Client: Which surface does this nanobody cover on its target, a host attachment protein from a Pseudomonadota bacterium?

The target sequence: MKSPRTWIVIVDAHAARFFERLAPGSSVVERPELALTAPPRAPERGRAPRVQESVGPARHRIEARTPPRVAHERAFLEKVAQQLGSYAEADAFDQIIISAPARAAGLLKPALPRAVNAKLKDVWIKDLVHEGAPDIERRLNDR

The starting nanobody: QVQLQESGGGLVQPGGSLRLSCAASGTILEENVVGWYRQAPGKERELVASIIIIALINYAESVEGRFTISRDNVKNTLYLQMNSLKPEDTAMYYCRDFFDESWGQGTQVTVSS

Predicted complex (target, then binder):
């Protein structure tokens, strides 16, 4: 009977870092070759004007435009979700734990494909993007 | 539009070898998670082998040690080298780019005495 391979993916609006534990009790190892980084935002010349609008407000609310910063962050997190889906379907891991701050988690979780959700062991609502493997290992051991 | 074209199947005796090829267009296999599936009559498609990233390859337990997945990035082609073939390996074999949900027509592998 094989021990489950666990991936721990640390995500924020700008980066995703990947860690792996091949069996319970094993060390956590970072997989930097899997890391994803959001491209820099293009210089913003056409962003929405300042919020002072003199025309009827119902028109602006109907469009419900996503601010460019949020659209950029959403696009990155949707790409992370899609990539995680391909890894899950390719049987790269048996279980996955995802860590993200609340806002990034709110954008990421709805985008997660069914294949990822079927293997999702836990979600940590924390900003851990700068932590290393020993810290991640300690969190796994503390439960 | 992603197009995947499998070839290299055929009839082979038990213990024999075959090499399957998958030529891709509309995608760059080097950048993607890619793999091979197979479907025997009356069974569901099952994953046989995958390349998750350059250094991370996964095999189904039933084929490990006998099959080798590889990729030629210059030709944008995925391969499956199948050695020590058994009758239970008889199936239609499909390659897949895991970012795409379409399937090609596959290539038939038949292993019989």
């Amino acid at each position: 009977m094989k021990s489950p391979r666990t991936w721990i993916v640390i995500v924020d609006a700008h980066a995703a870092r990947f860690f792996e534990r091949l069996a319970p009790g094993s060390s956590v190892v970072e997989r930097p070759e899997l890391a994803l980084t959001a491209p820099p935002r293009a210089p913003e010349r056409g962003r929405a004007p300042r919020v002072q609008e003199s025309v009827g407000p119902a028109r602006h609310r109907i469009e419900a435009r996503t601010p460019p910063r949020v659209a950029h962050e959403r696009a990155f997190l949707e790409k992370v979700a899609q990539q995680l889906g391909s890894y899950a379907e390719a049987d790269a891991f048996d279980q996955i734990i995802i860590s993200a701050p609340a806002r990034a988690a709110g954008l990421l979780k709805p985008a997660l494909p069914r294949a990822v959700n079927a293997k999702l062991k836990d979600v940590w609502i924390k900003d851990l993007v700068h932590e290393g493997a020993p810290d991640i290992e300690r969190r796994l051991n503390d439960r | 539009q992603v197009q995947l074209q499998e070839s290299g199947g055929g009839l082979v005796q038990p213990g024999g070898s075959l090499r399957l090829s998958c030529a891709a267009s509309g995608t760059i296999l080097e950048e993607n998670v890619v793999g091979w599936y197979r479907q025997a009559p009356g069974k569901e498609r099952e994953l046989v082998a995958s390349i998750i990233i350059i250094a991370l390859i996964n095999y189904a337990e039933s084929v490990e040690g006998r099959f080798t997945i590889s990729r030629d990035n210059v030709k944008n082609t995925l391969y499956l080298q199948m050695n020590s073939l058994k009758p239970e390996d008889t199936a239609m074999y499909y390659c897949r780019d895991f970012f795409d949900e379409s399937w090609g027509q596959g290539t038939q592998v038949t292993v019989s005495s």

Consultant: Mainly a target helix bearing Ser86, Tyr87, Glu89 and Ala90, and the following loop with Asp91 and Ala92. Numbering runs sequentially along each chain, with no antibody scheme. Nothing here is measured: structures and outcomes alike are computed. Each variant is built on and compared with the template, the best design so far.

Client: Do S50K, I52V and F98L together reduce predicted binding?

Consultant: Yes, sharply, and no reliable pose emerges. In the binder's CDR2, Ser50 hydrogen-bonds to the backbone of target Ala90, and Ile52 rests against target Tyr87 and Ala92. In CDR3, Phe98 covers target Ser86, Glu89 and Ala90. Lysine may be too long, and the other replacements too small, but their effects cannot be separated.

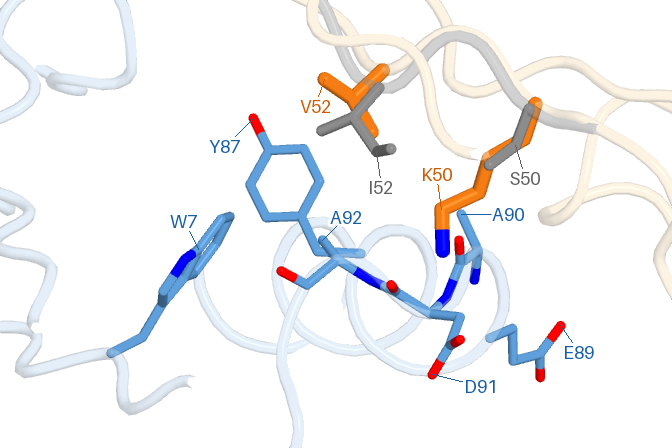
S50K and I52V laid onto the template's pose near target Tyr87, Ala90 and Ala92, with old side chains gray, new ones orange and target residues blue. Dashes in these pictures mark polar contacts in a single prediction; a bond that most other predictions lack is treated as absent in the text.

Client: What affinity change is expected for R96K?

Consultant: None to speak of. Lysine keeps the salt bridge that CDR3's Arg96 makes with target Glu89, so the two bases seem interchangeable. Binder Phe99 loses touch with target Ser86, and binder Glu101 nears the like-charged Glu89. The template stays.

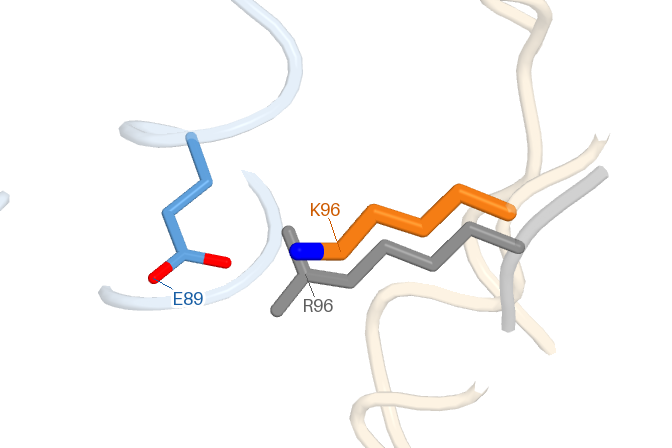
R96K beside target Glu89.

Client: What verdict would you give V33H with F98L?

Consultant: Strongly unfavourable; predicted binding falls and the placement becomes uncertain. Val33, in CDR1, lies against target Ser86 and Tyr87. Histidine is larger and more polar, while leucine removes binder Phe98's ring from the same helix. Either could spoil the fit.

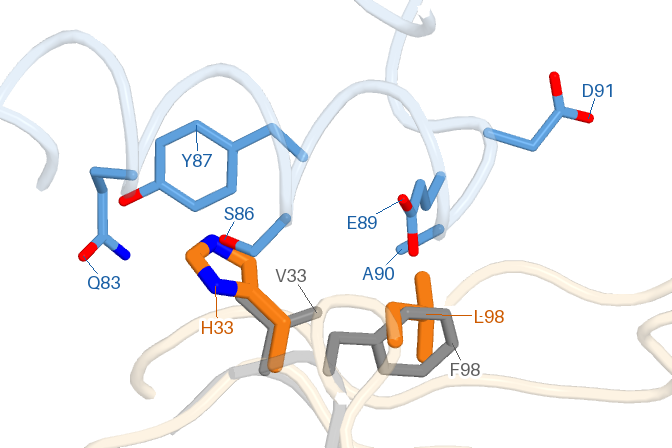
V33H and F98L laid onto the template's pose near target Ser86, Tyr87, Glu89 and Ala90.

Client: Where does the variant with V33Y and F99L land relative to the template?

Consultant: Far below it in the predictions, with no dependable pose. Tyrosine may crowd binder Val33's place on the helix, and leucine may not reproduce the contacts of CDR3's Phe99 with target Gln82 and Ser86.

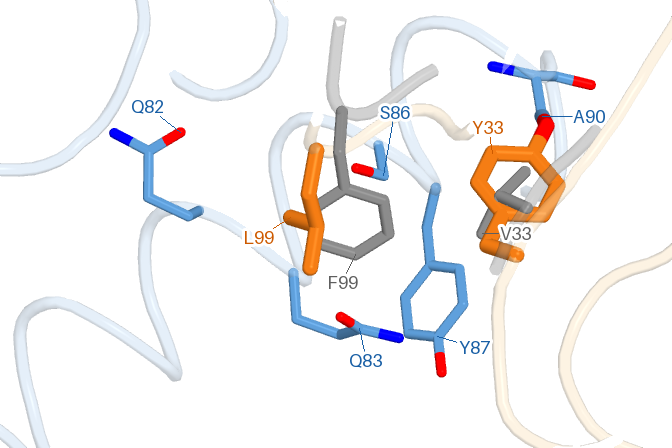
V33Y and F99L near target Gln82, Ser86 and Tyr87.

Client: Is V33G with N58L an upgrade or a downgrade?

Consultant: A large predicted downgrade, and the binder's position is unresolved. Glycine removes the binder side chain that meets target Tyr87. Leucine replaces CDR2's polar Asn58 beside target Asp91, offering that acid no hydrogen bond. Both could contribute.

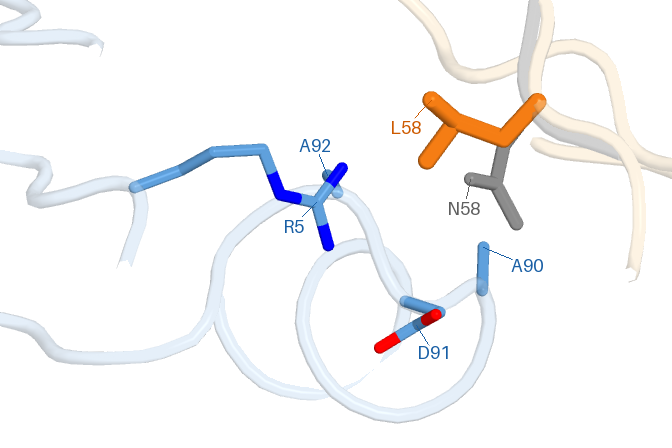
N58L laid onto the template's pose near target Arg5, Asp91 and Ala92.

Client: Are L56S, N58R and D100A together favourable or unfavourable?

Consultant: Favourable for predicted binding, and all three enter the template. Binder Asn58 touches only target Asp91. Arginine also reaches target Arg5 and Ala92, hydrogen-bonds to the backbone of Asp91 and Ala92, and forms a salt bridge with Glu20, despite the nearby positive charges of Arg5 and Arg31.

In CDR2, Leu56 only grazes target Trp7 and Arg31, whereas serine hydrogen-bonds to Arg31. CDR3 position 100 makes no lasting contact either way. Among other shifts, binder Phe98 gains a backbone hydrogen bond to target Ser86. The arginine looks the likeliest contributor, though it is not isolated.

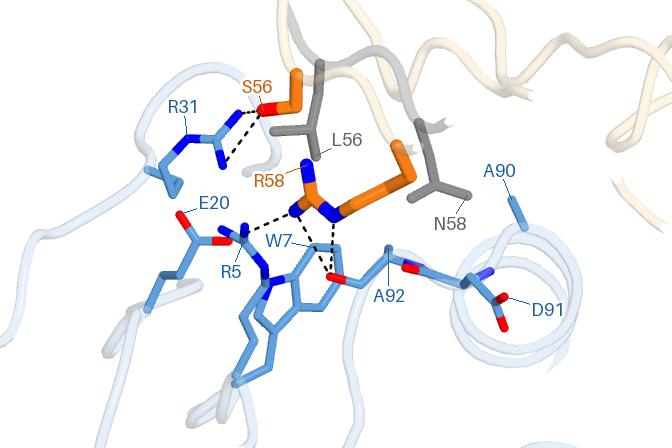
N58R and L56S near target Arg5, Glu20, Arg31, Asp91 and Ala92.

Client: Do I53M, I54Y and R58K reduce predicted binding?

Consultant: Yes, they do. In CDR2, Met53 keeps isoleucine's contacts with target Leu34 and Tyr87, and Tyr54 still touches target Glu33. Binder Lys58 stays by target Asp91 and the like-charged Arg5, but loses the backbone hydrogen bonds and the Glu20 salt bridge. That suggests charge alone cannot replace arginine's broad hydrogen-bonding tip.

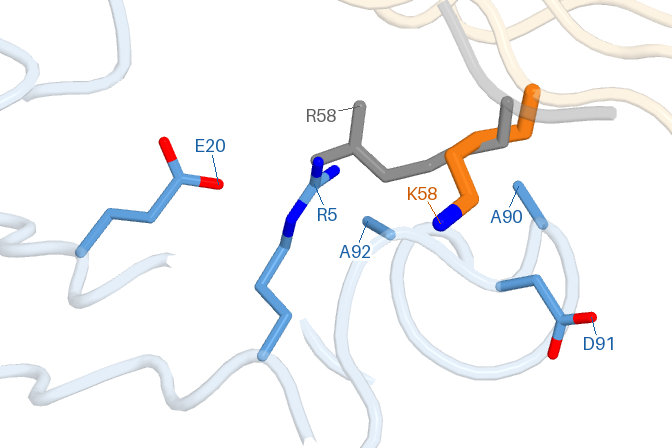
R58K near target Arg5, Glu20, Asp91 and Ala92.

Client: What is the expected affinity change for R58E with F98V?

Consultant: A large decrease, with no trustworthy pose. Glutamate in place of binder Arg58 cannot donate those hydrogen bonds and may repel target Glu20 and Asp91. Valine also offers much less surface than binder Phe98 to target Glu89 and Ala90.

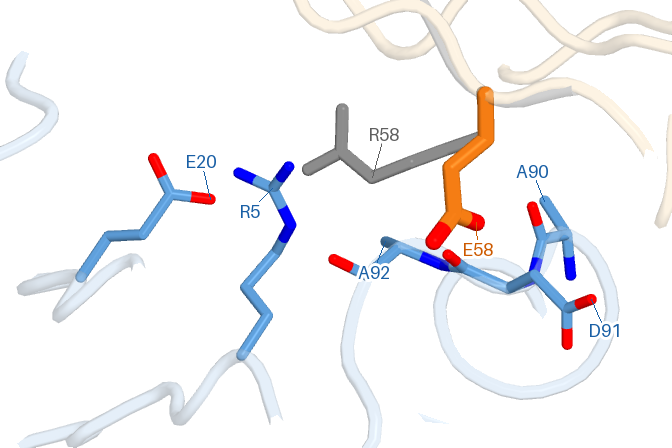
R58E laid onto the template's pose near target Arg5, Glu20 and Asp91.

Client: And your verdict on S50Q, I54F and F98S?

Consultant: Very unfavourable; modelled binding drops and the docking is uncertain. Glutamine may be too long to copy binder Ser50's bond to target Ala90. Phenylalanine adds bulk beside target Glu33, and serine strips away binder Phe98's hydrophobic cover of the helix. No single cause can be assigned.

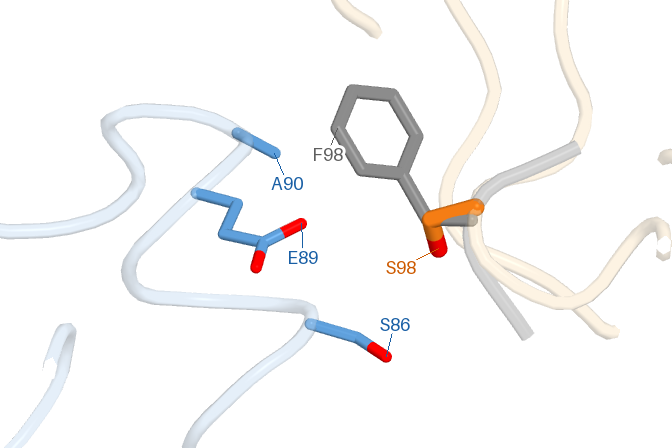
F98S laid onto the template's pose near target Ser86, Glu89 and Ala90.

Client: Where do S56Y, R58F and F98I leave the design?

Consultant: Far below the template in predicted binding, without a settled pose. Tyrosine may be too bulky to repeat binder Ser56's bond to target Arg31. Phenylalanine cannot supply binder Arg58's polar contacts, and isoleucine swaps binder Phe98's flat ring for a branched shape.

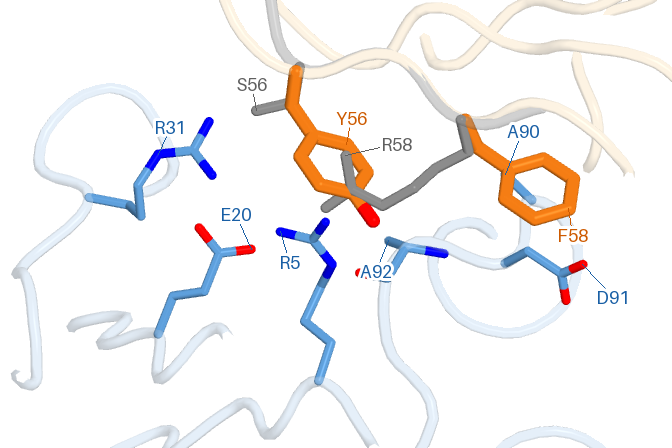
R58F and S56Y laid onto the template's pose near target Glu20, Arg31 and Asp91.

Client: Is the variant with I53F, R58W and F98K an upgrade or a downgrade?

Consultant: A steep predicted downgrade, with no convincing placement. Phenylalanine may crowd binder Ile53's spot by target Leu34 and Tyr87, and tryptophan lacks binder Arg58's charge and flexibility. Lysine replacing binder Phe98 could in principle pair with target Glu89, but nothing suggests that this compensates.

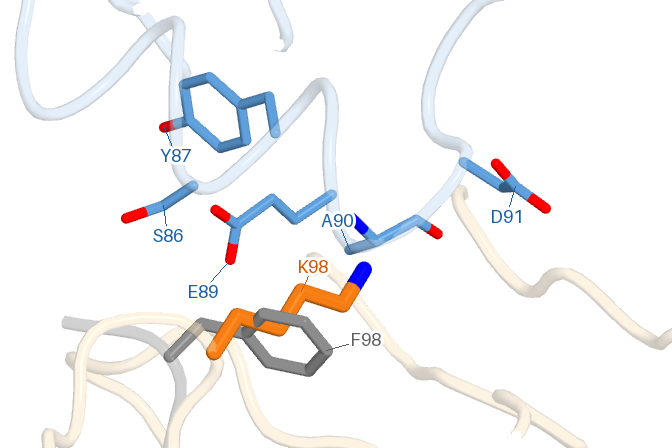
F98K laid onto the template's pose near target Ser86, Glu89 and Ala90.

Client: Is V33I with R58F favourable or unfavourable?

Consultant: Highly unfavourable in the predictions, and the pose is unreliable. Isoleucine adds just one carbon to binder Val33, beside target Tyr87. Losing binder Arg58's hydrogen bonds and salt bridge seems the greater disruption, although a tight fit around the valine could also matter.

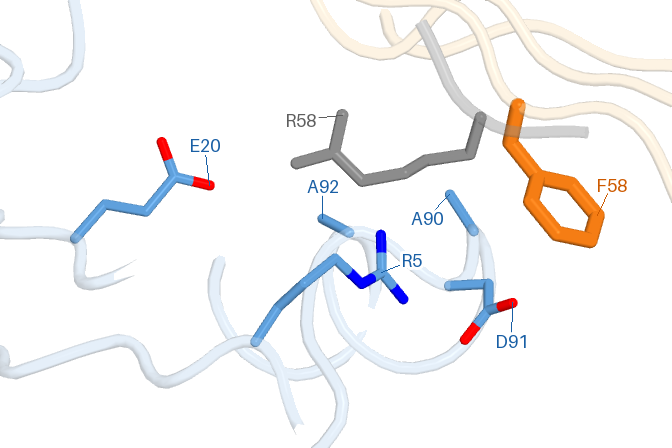
R58F near target Arg5, Glu20, Asp91 and Ala92.

Client: Do N32P, I54P and S56I reduce predicted binding?

Consultant: No, it holds about level, and the template is unchanged. CDR1 position 32 has no lasting contact before or after. Binder Pro54 gives up the contact with target Glu33, while binder Ile56 trades serine's hydrogen bond for packing against target Arg31 and Leu34. Binder Phe98 also loses its bond to target Ser86. These positions seem tolerant, though gains and losses may cancel.

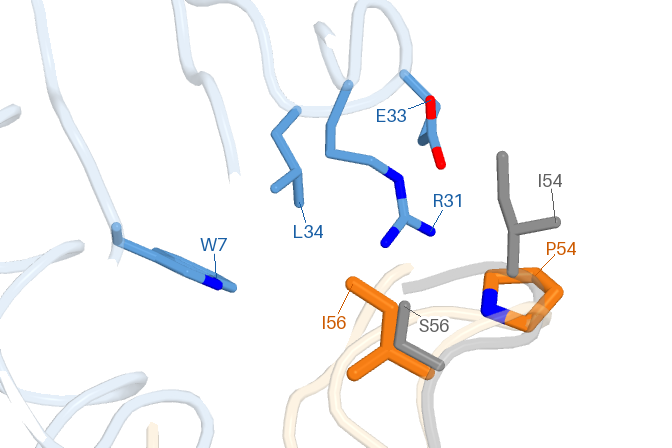
S56I and I54P near target Arg31, Glu33 and Leu34.

Client: What affinity change is expected for I54R?

Consultant: An increase, so it joins the template. Binder Ile54 lies against target Glu33, yet the arginine only brushes it, with no salt bridge. Meanwhile binder Arg58 exchanges its salt bridge with target Glu20 for one with Asp94. Binder Ser56 loses its bond to target Arg31, and framework Leu47 its contact with target Asp91. The gain belongs to this one change, but may be indirect, or reflect general attraction to nearby acids.

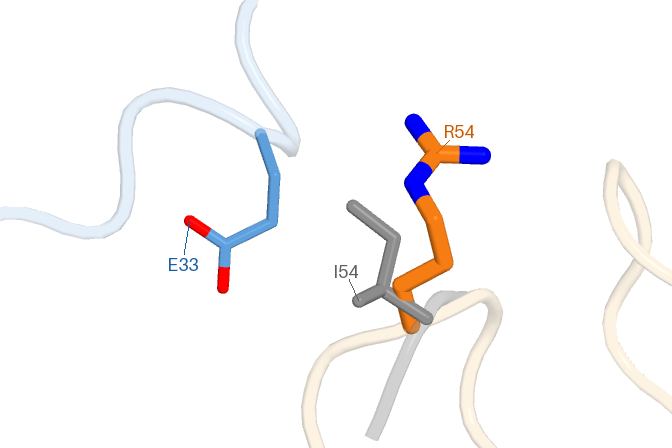
I54R beside target Glu33.

Client: What verdict would you give N32T with R96Y?

Consultant: Favourable; predicted binding goes up, and both changes are carried forward. Binder Arg96's salt bridge with target Glu89 disappears, and neither Tyr96 nor Thr32 makes a steady target contact. The contacts don't explain the gain, but that salt bridge appears dispensable.

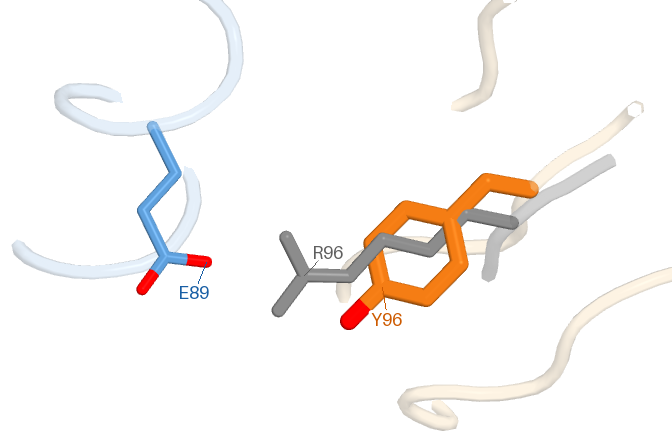
R96Y with target Glu89.

Client: Where does I52M with R58Q land against the template?

Consultant: Far below it in modelled binding, with no clear pose. Binder Arg58 now forms salt bridges with target Asp91 and Asp94, which neutral glutamine cannot do. Flexible methionine may also fit target Tyr87 and Ala92 less snugly than binder Ile52.

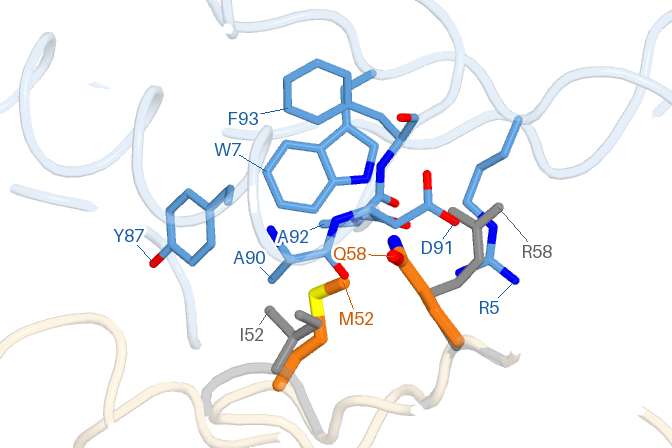
R58Q and I52M laid onto the template's pose near target Tyr87, Asp91 and Ala92.

Client: Is I53P with R58L an upgrade or a downgrade?

Consultant: A major predicted downgrade, leaving the pose in doubt. Leucine offers the target's acidic loop neither charge nor side-chain hydrogen bonds. Proline may distort CDR2 and lose binder Ile53's contact with target Leu34.

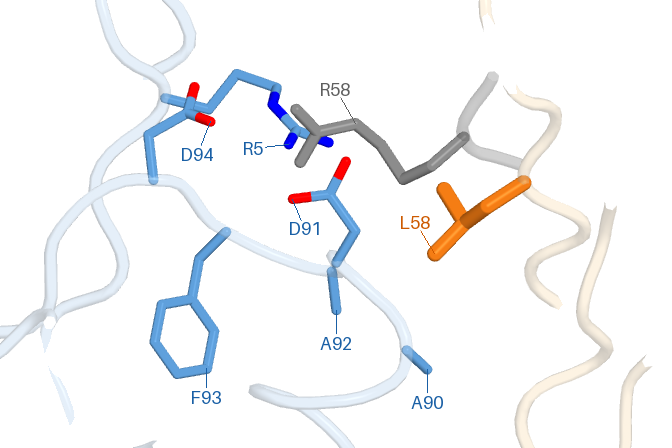
R58L near target Arg5, Asp91, Ala92 and Asp94.

Client: Which design comes out best overall?

Consultant: The one carrying N32T, I54R, L56S, N58R, R96Y and D100A. It is predicted to bind far better than the start, with a confidently modelled interface.

Its sequence: QVQLQESGGGLVQPGGSLRLSCAASGTILEETVVGWYRQAPGKERELVASIIIRASIRYAESVEGRFTISRDNVKNTLYLQMNSLKPEDTAMYYCYDFFAESWGQGTQVTVSS

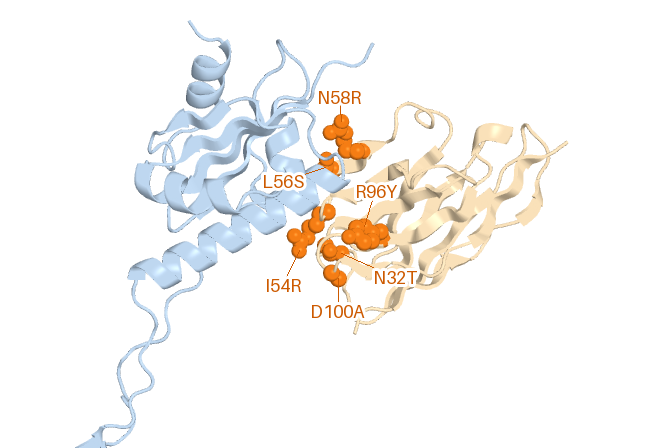
The final complex, with the target pale blue, the binder pale orange and side chains that differ from the start as orange spheres.

Client: So what does this target want from a binder?

Consultant: The predictions favour hydrophobic cover for its helix and polar partners for the following loop. On the helix, binder Val33 and Ile52 meet target Tyr87, Phe98 covers Glu89 and Ala90, and Phe99 touches Gln83, Ser86 and Tyr87. The binder's small Ser50 bonds to the backbone of target Ala90, with Leu47 alongside, and Ile53 meets target Leu34.

At the loop they favour arginine at binder position 58, bonding to the backbone of target Asp91 and Ala92 and pairing with Asp91 and Asp94. Nearby, binder Ser56 now hydrogen-bonds to target Arg5, and framework Glu64 pairs with target Lys2. Binder positions 32, 54, 56 and 96 leave room for variation, with arginine preferred over isoleucine at 54.

They argue against replacing binder Arg58, even with lysine, or Phe98, against enlarging Ser50, and against resizing Val33 or Ile52. Those changes always come with others, so each warning is an inference from a recurring pattern.